Replacements in a nanobody against a bacterial carboxypeptidase family protein

The target is a bacterial protein of the carboxypeptidase family, possibly a single domain of it.

Target sequence: MKMKLVDSNSKKPLANTRMQLQIKGKNSGFLTLTTDPKGEFTLDDKYKNQQMTASVNGMQSQWTTISENATIQIASRQSVMEKMK

The binder is a 126-residue nanobody, starting from this sequence: EVQLVESGGGLVQPGGSLRLSCAASGRSFSLYIMAWFRQAPGQEREFVAGINSGGGFTLYADSVRGRFTNSRDNSKNTLYLQMNSLRAEDTAVYYCAAMPADKGFFNGDESDLDYWGQGTLVTVSS

The site lies mainly on target strands, at R18, Q20 to Q22, G29 to T32 and T53 to S55, with loop residues S28 and Q60 and helical Y47 alongside. Both chains are numbered sequentially, without an antibody numbering scheme. Every structure is a model, and every verdict on binding is a prediction drawn from the modelled interface, not a measurement.

Each step makes replacements in the template, meaning the best design up to that point, and is compared with it. Residues belong to the binder unless marked as the target's.

Step 1. Problem: Relative to the template, is D102S+F106L predicted to be a tighter or a looser binder? Solution: Far looser, so the starting design remains the template. In CDR3, D102 only grazes target R18 and T32, while F106 rests against target F30 and shares a backbone hydrogen bond with it. The variant cannot be placed reliably on the target. Losing the aromatic ring is a plausible cause, but the paired replacements cannot be separated.

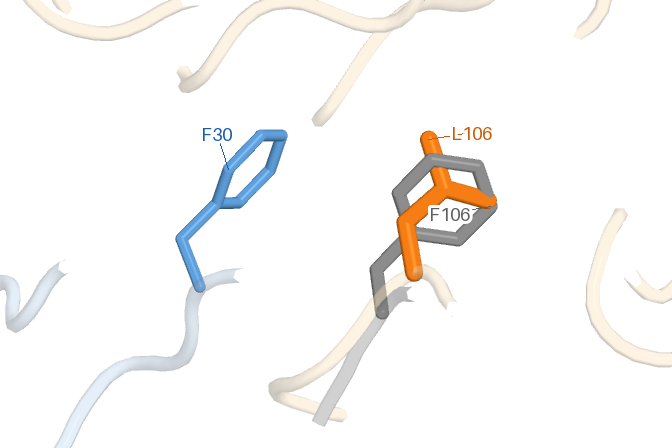
F106L laid onto the earlier design's pose beside target F30, with the old side chain gray, the new one orange and target residues blue. Here and below, any dashes link polar atoms that lie close in one sampled model; a bond that most other predictions lack is treated as absent in the text.

Step 2. Problem: Does T58L give better predicted affinity than the template has? Solution: No, about equal affinity, and the template stays. This CDR2 residue hydrogen-bonds to target Q22 through its backbone both before and after. That bond needs no particular side chain, which probably explains why leucine serves as well as threonine.

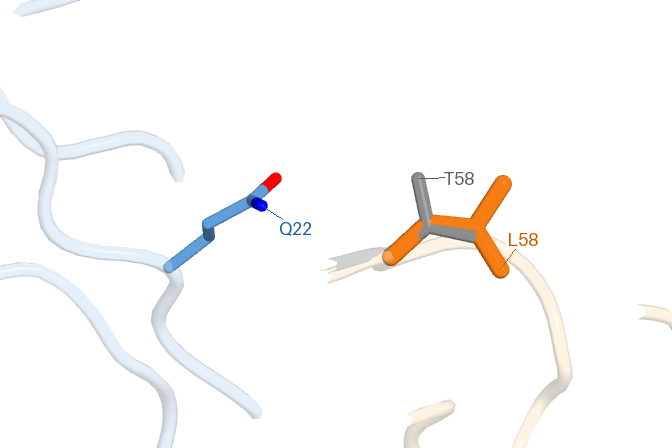
T58L with target Q22.

Step 3. Problem: Would F57I make the binder better? Solution: Probably not; it looks far worse and is dropped. F57 in CDR2 spreads across target Q20, L21, Q22, T53, S55 and Q60. With isoleucine, no dependable complex emerges. A flat ring can cover neighbouring strands in a way that a smaller, branched side chain presumably cannot.

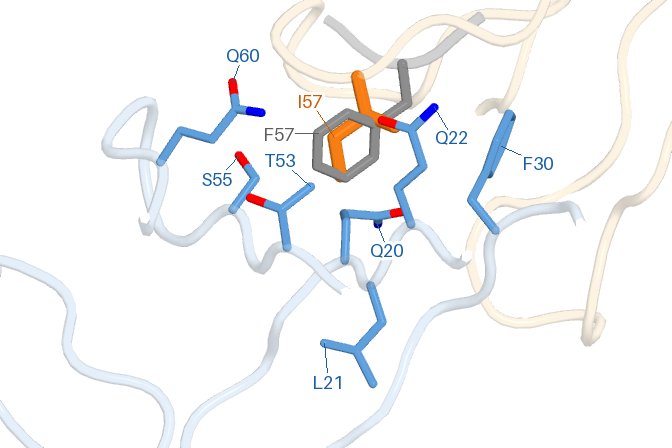
F57I with target Q20, L21, Q22, F30, T53, S55 and Q60.

Step 4. Problem: Is S53E likely to be harmful to binding? Solution: No, likely beneficial, and this variant becomes the template. S53 in CDR2 hydrogen-bonds to target Q20. Glutamate keeps that bond, lies against Q20, and adds a hydrogen bond to target T32 and a salt bridge to target R18. Its length and negative charge appear well matched to this polar patch with its positive arginine.

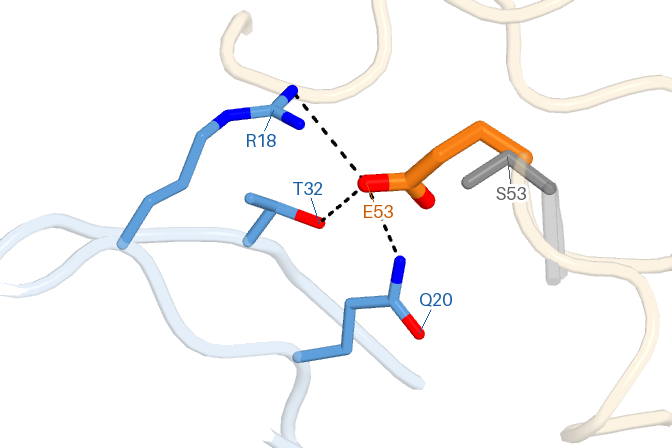
S53E with target R18, Q20 and T32.

Step 5. Problem: Should we expect G50T+I51L to leave binding intact, or change it? Solution: Change it, for the worse, so neither is kept. Both CDR2 positions start at the fringe of target F30. L51 stays there, while T50 and L59 come into fuller contact with the ring. However, F106 loses its packing against target F30, and E53 loses its hydrogen bond to target Q20. Added bulk at 50 may shift the fit, though I51L could contribute.

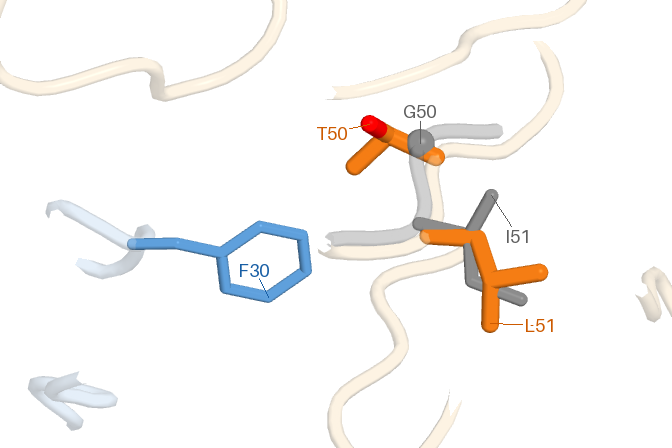
G50T+I51L with target F30.

Step 6. Problem: Is F106V predicted to bind more tightly or more loosely than the template? Solution: Far more loosely, and it is discarded. F106 offers target F30 both side-chain contact and a backbone hydrogen bond, whereas the valine variant finds no trustworthy binding position. Valine can still make backbone bonds, so the missing ring is the likelier cause. This also suggests that F106L could account for step 1.

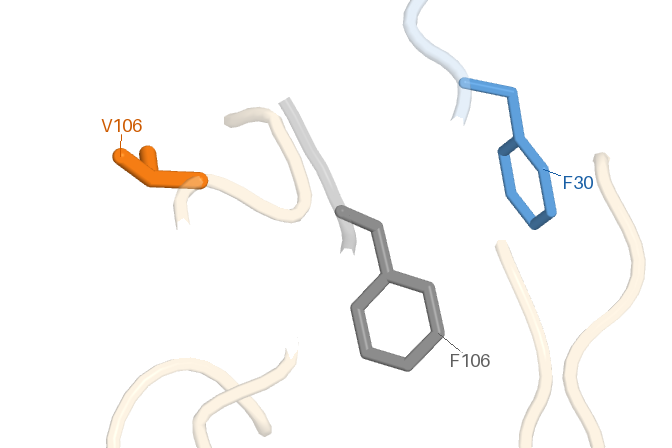
F106V laid onto the earlier design's pose, with target F30.

Step 7. Problem: Does E53T+T58Y improve predicted affinity? Solution: No, affinity is modelled as poorer, and the template stands. Threonine at binder position 53 still hydrogen-bonds to target Q20 but gives up the salt bridge to target R18 and the bond to target T32. Y58 preserves the backbone bond to target Q22. Steps 2 and 4 point toward the lost glutamate as the cause, although tyrosine is not tested alone.

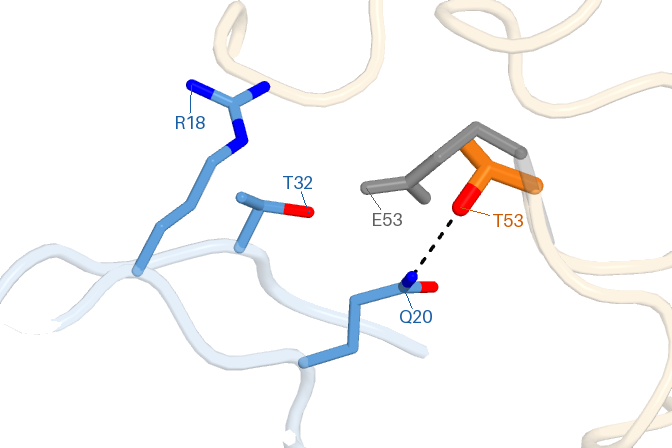
E53T with target R18, Q20 and T32.

Step 8. Problem: Would I33F make the binder better? Solution: Probably, yes, and it joins S53E in the new template. I33 in CDR1 leans on target F30, and phenylalanine extends that contact to target L31. The larger ring seems to cover more of this hydrophobic stretch of strand.

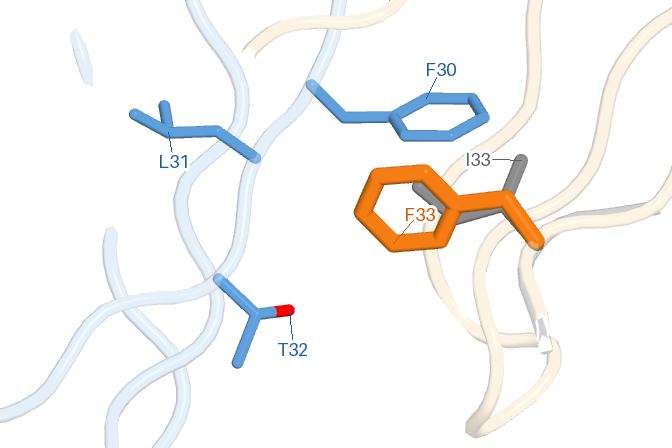
I33F with target F30, L31 and T32.

Step 9. Problem: Is N52Y+G104F likely to harm binding? Solution: Yes, likely very harmful, so the template is unchanged. N52 in CDR2 hydrogen-bonds to target Q20 and contacts target F30, while G104 in CDR3 brushes target F30 and L31. The variant yields no convincing complex. Two large rings may overcrowd the space around target F30, but either replacement could be responsible.

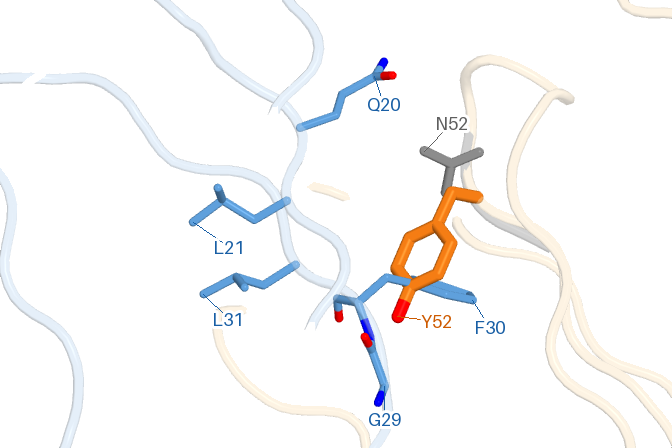
N52Y laid onto the earlier design's pose, with target Q20, L21, G29, F30 and L31.

Step 10. Problem: Should we expect F105P to preserve binding, or change it? Solution: Change it, greatly for the worse, and it is not adopted. F105 in CDR3 lies against target I23, S28, G29, F30, L31 and Y47. With proline, the binder's placement becomes uncertain. Proline removes the aromatic ring, but it also restricts the backbone and lacks an amide hydrogen, so it may distort the loop just ahead of F106.

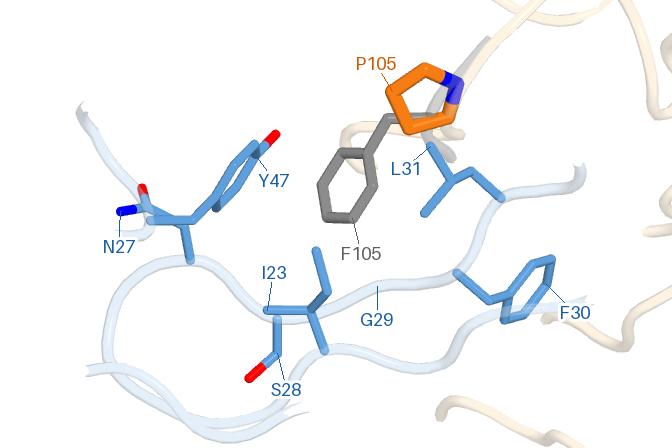
F105P laid onto the earlier design's pose, with target I23, S28, G29, F30, L31 and Y47.

Step 11. Problem: Is F57L a tighter or a looser binder in the model? Solution: Looser, so F57 stays. Leucine retains contact with target Q20, Q22 and F30 but no longer reaches target L21, T53 or S55. N52 and E53 also lose their hydrogen bonds to target Q20. As in step 3, hydrophobicity alone seems insufficient, and the ring may help seat the rest of CDR2.

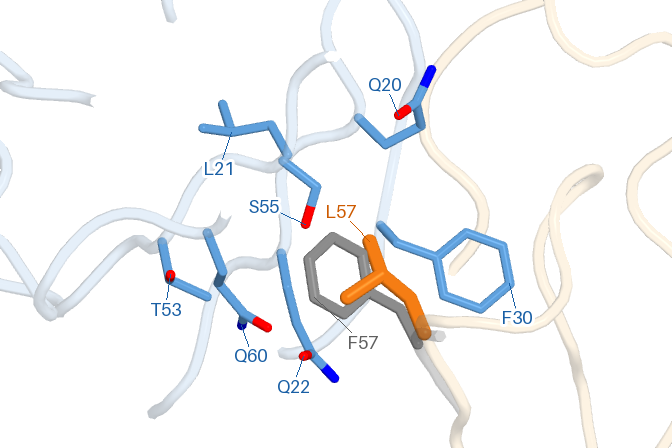
F57L with target Q20, L21, Q22, F30, T53, S55 and Q60.

Step 12. Problem: Does G54L+F105V give better predicted affinity than the template has? Solution: Yes, better affinity, and both enter the template. Position 54 in CDR2 only skims target Q20 as either residue. V105 keeps just target L31 from the broad patch that F105 covers. L59 gains contact with target F30, while N52 loses its hydrogen bond to target Q20 and E53 its packing there. These contacts do not explain the gain, and neither replacement can be credited alone. The ring at 105 is evidently dispensable here, making backbone distortion the likelier reading of step 10.

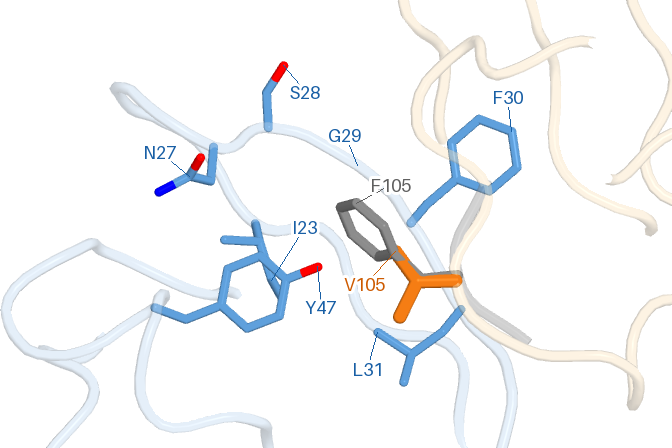
F105V with target I23, S28, G29, F30, L31 and Y47.

Step 13. Problem: Would N52D+F57V make the binder better? Solution: Probably not; it looks worse, and the template holds. D52 touches target F30 as asparagine does. V57 keeps target Q22 and F30 but loses target Q20, L21, T53 and S55. The hydrogen bonds from E53 to target Q20 and from T58 to target Q22 also disappear. This fits the other losses of the ring at 57, though the new charge at 52 may share the blame.

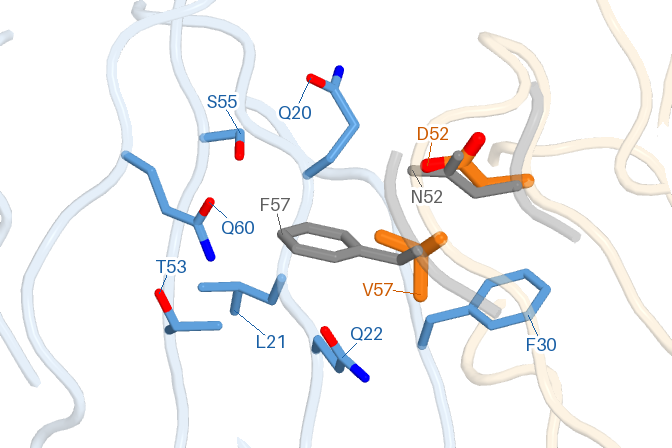
N52D+F57V with target Q20, L21, Q22, F30, T53, S55 and Q60.

Step 14. Problem: Is G50V likely to be harmful to binding? Solution: Yes, likely severely so, and glycine is retained. G50 makes only glancing contact with target F30, yet valine leaves the model without a credible binding arrangement. Together with step 5, this suggests there is little room for a branched side chain here. A residue with hardly any contact can matter by leaving space.

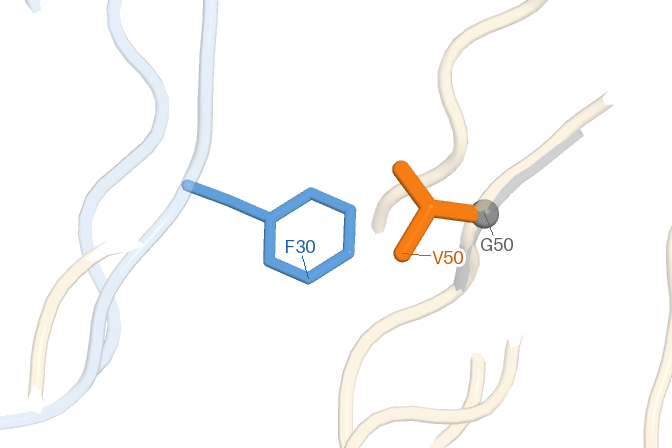
G50V laid onto the earlier design's pose, with target F30.

Step 15. Problem: Should we expect F33I+G104I to leave binding intact, or change it? Solution: Change it, much for the worse, so both are rejected. I33 keeps target F30 but loses target L31 and T32, and L59 loses target F30. I104, like glycine, is only marginally in touch with target F30 and L31. Elsewhere, A101 gains a backbone hydrogen bond with target T32, D102 a salt bridge with target R18, and V105 contact with target Y47, without rescuing the design. Reversing step 8 probably costs something, and replacing glycine may strain CDR3, but the contacts do not account for the size of the drop.

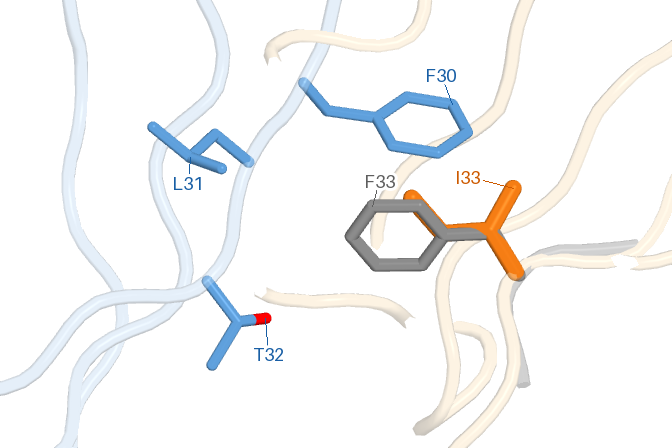
F33I with target F30, L31 and T32.

Step 16. Problem: Is F106Y predicted to be a tighter or a looser binder than the template? Solution: Neither; modelled affinity is about the same, and F106 stays. Tyrosine preserves both the side-chain contact and the backbone hydrogen bond with target F30. Set beside the leucine and valine variants, this suggests that the aromatic ring matters and an added hydroxyl is tolerated.

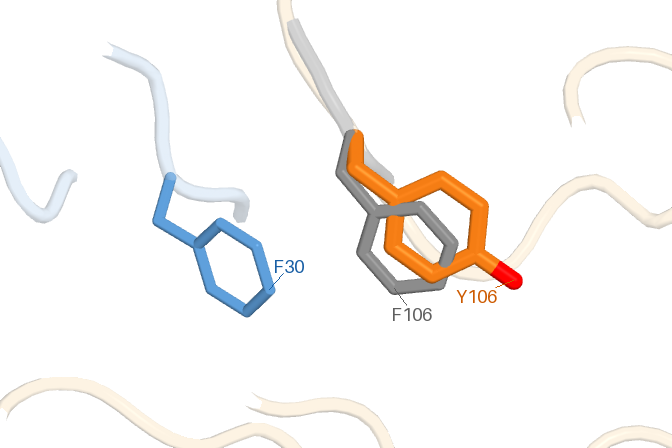
F106Y with target F30.

The best design overall is the template from step 12, carrying I33F+S53E+G54L+F105V. It is predicted to bind far better than the start, and its interface is modelled with confidence.

Final sequence: EVQLVESGGGLVQPGGSLRLSCAASGRSFSLYFMAWFRQAPGQEREFVAGINELGGFTLYADSVRGRFTNSRDNSKNTLYLQMNSLRAEDTAVYYCAAMPADKGVFNGDESDLDYWGQGTLVTVSS

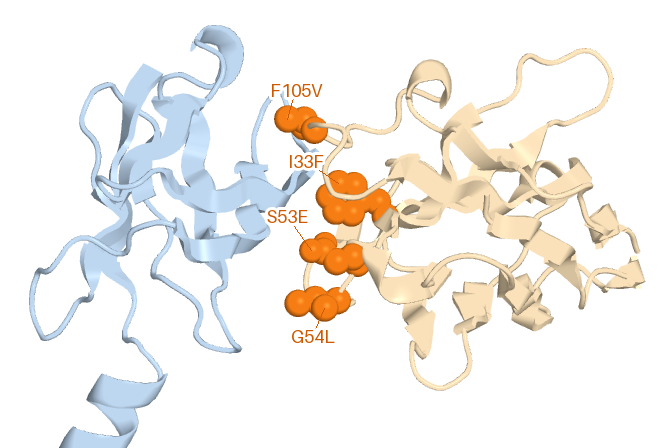
The whole final complex, with the target pale blue, the binder pale orange and side chains that differ from the start as orange spheres.

What does this target want from a binder? The predictions favor surrounding target F30 with aromatic side chains: phenylalanine at 33, which also reaches target L31 and T32, and phenylalanine or tyrosine at 106, backed by its backbone hydrogen bond. N52 and L59 complete that enclosure. They favor phenylalanine at 57 to span target Q20 to Q22, T53 and S55, and glutamate at 53 to pair with target R18 and hydrogen-bond to target Q20 and T32. Position 58 bonds to target Q22 through its backbone and accepts threonine or leucine. Valine suffices at 105 against target L31, at least alongside L54.

The predictions disfavor aliphatic substitutes at 57 or 106, proline at 105 and branched residues in place of G50. Keeping G104 also looks prudent, although bulk there is tested only in combination with other replacements.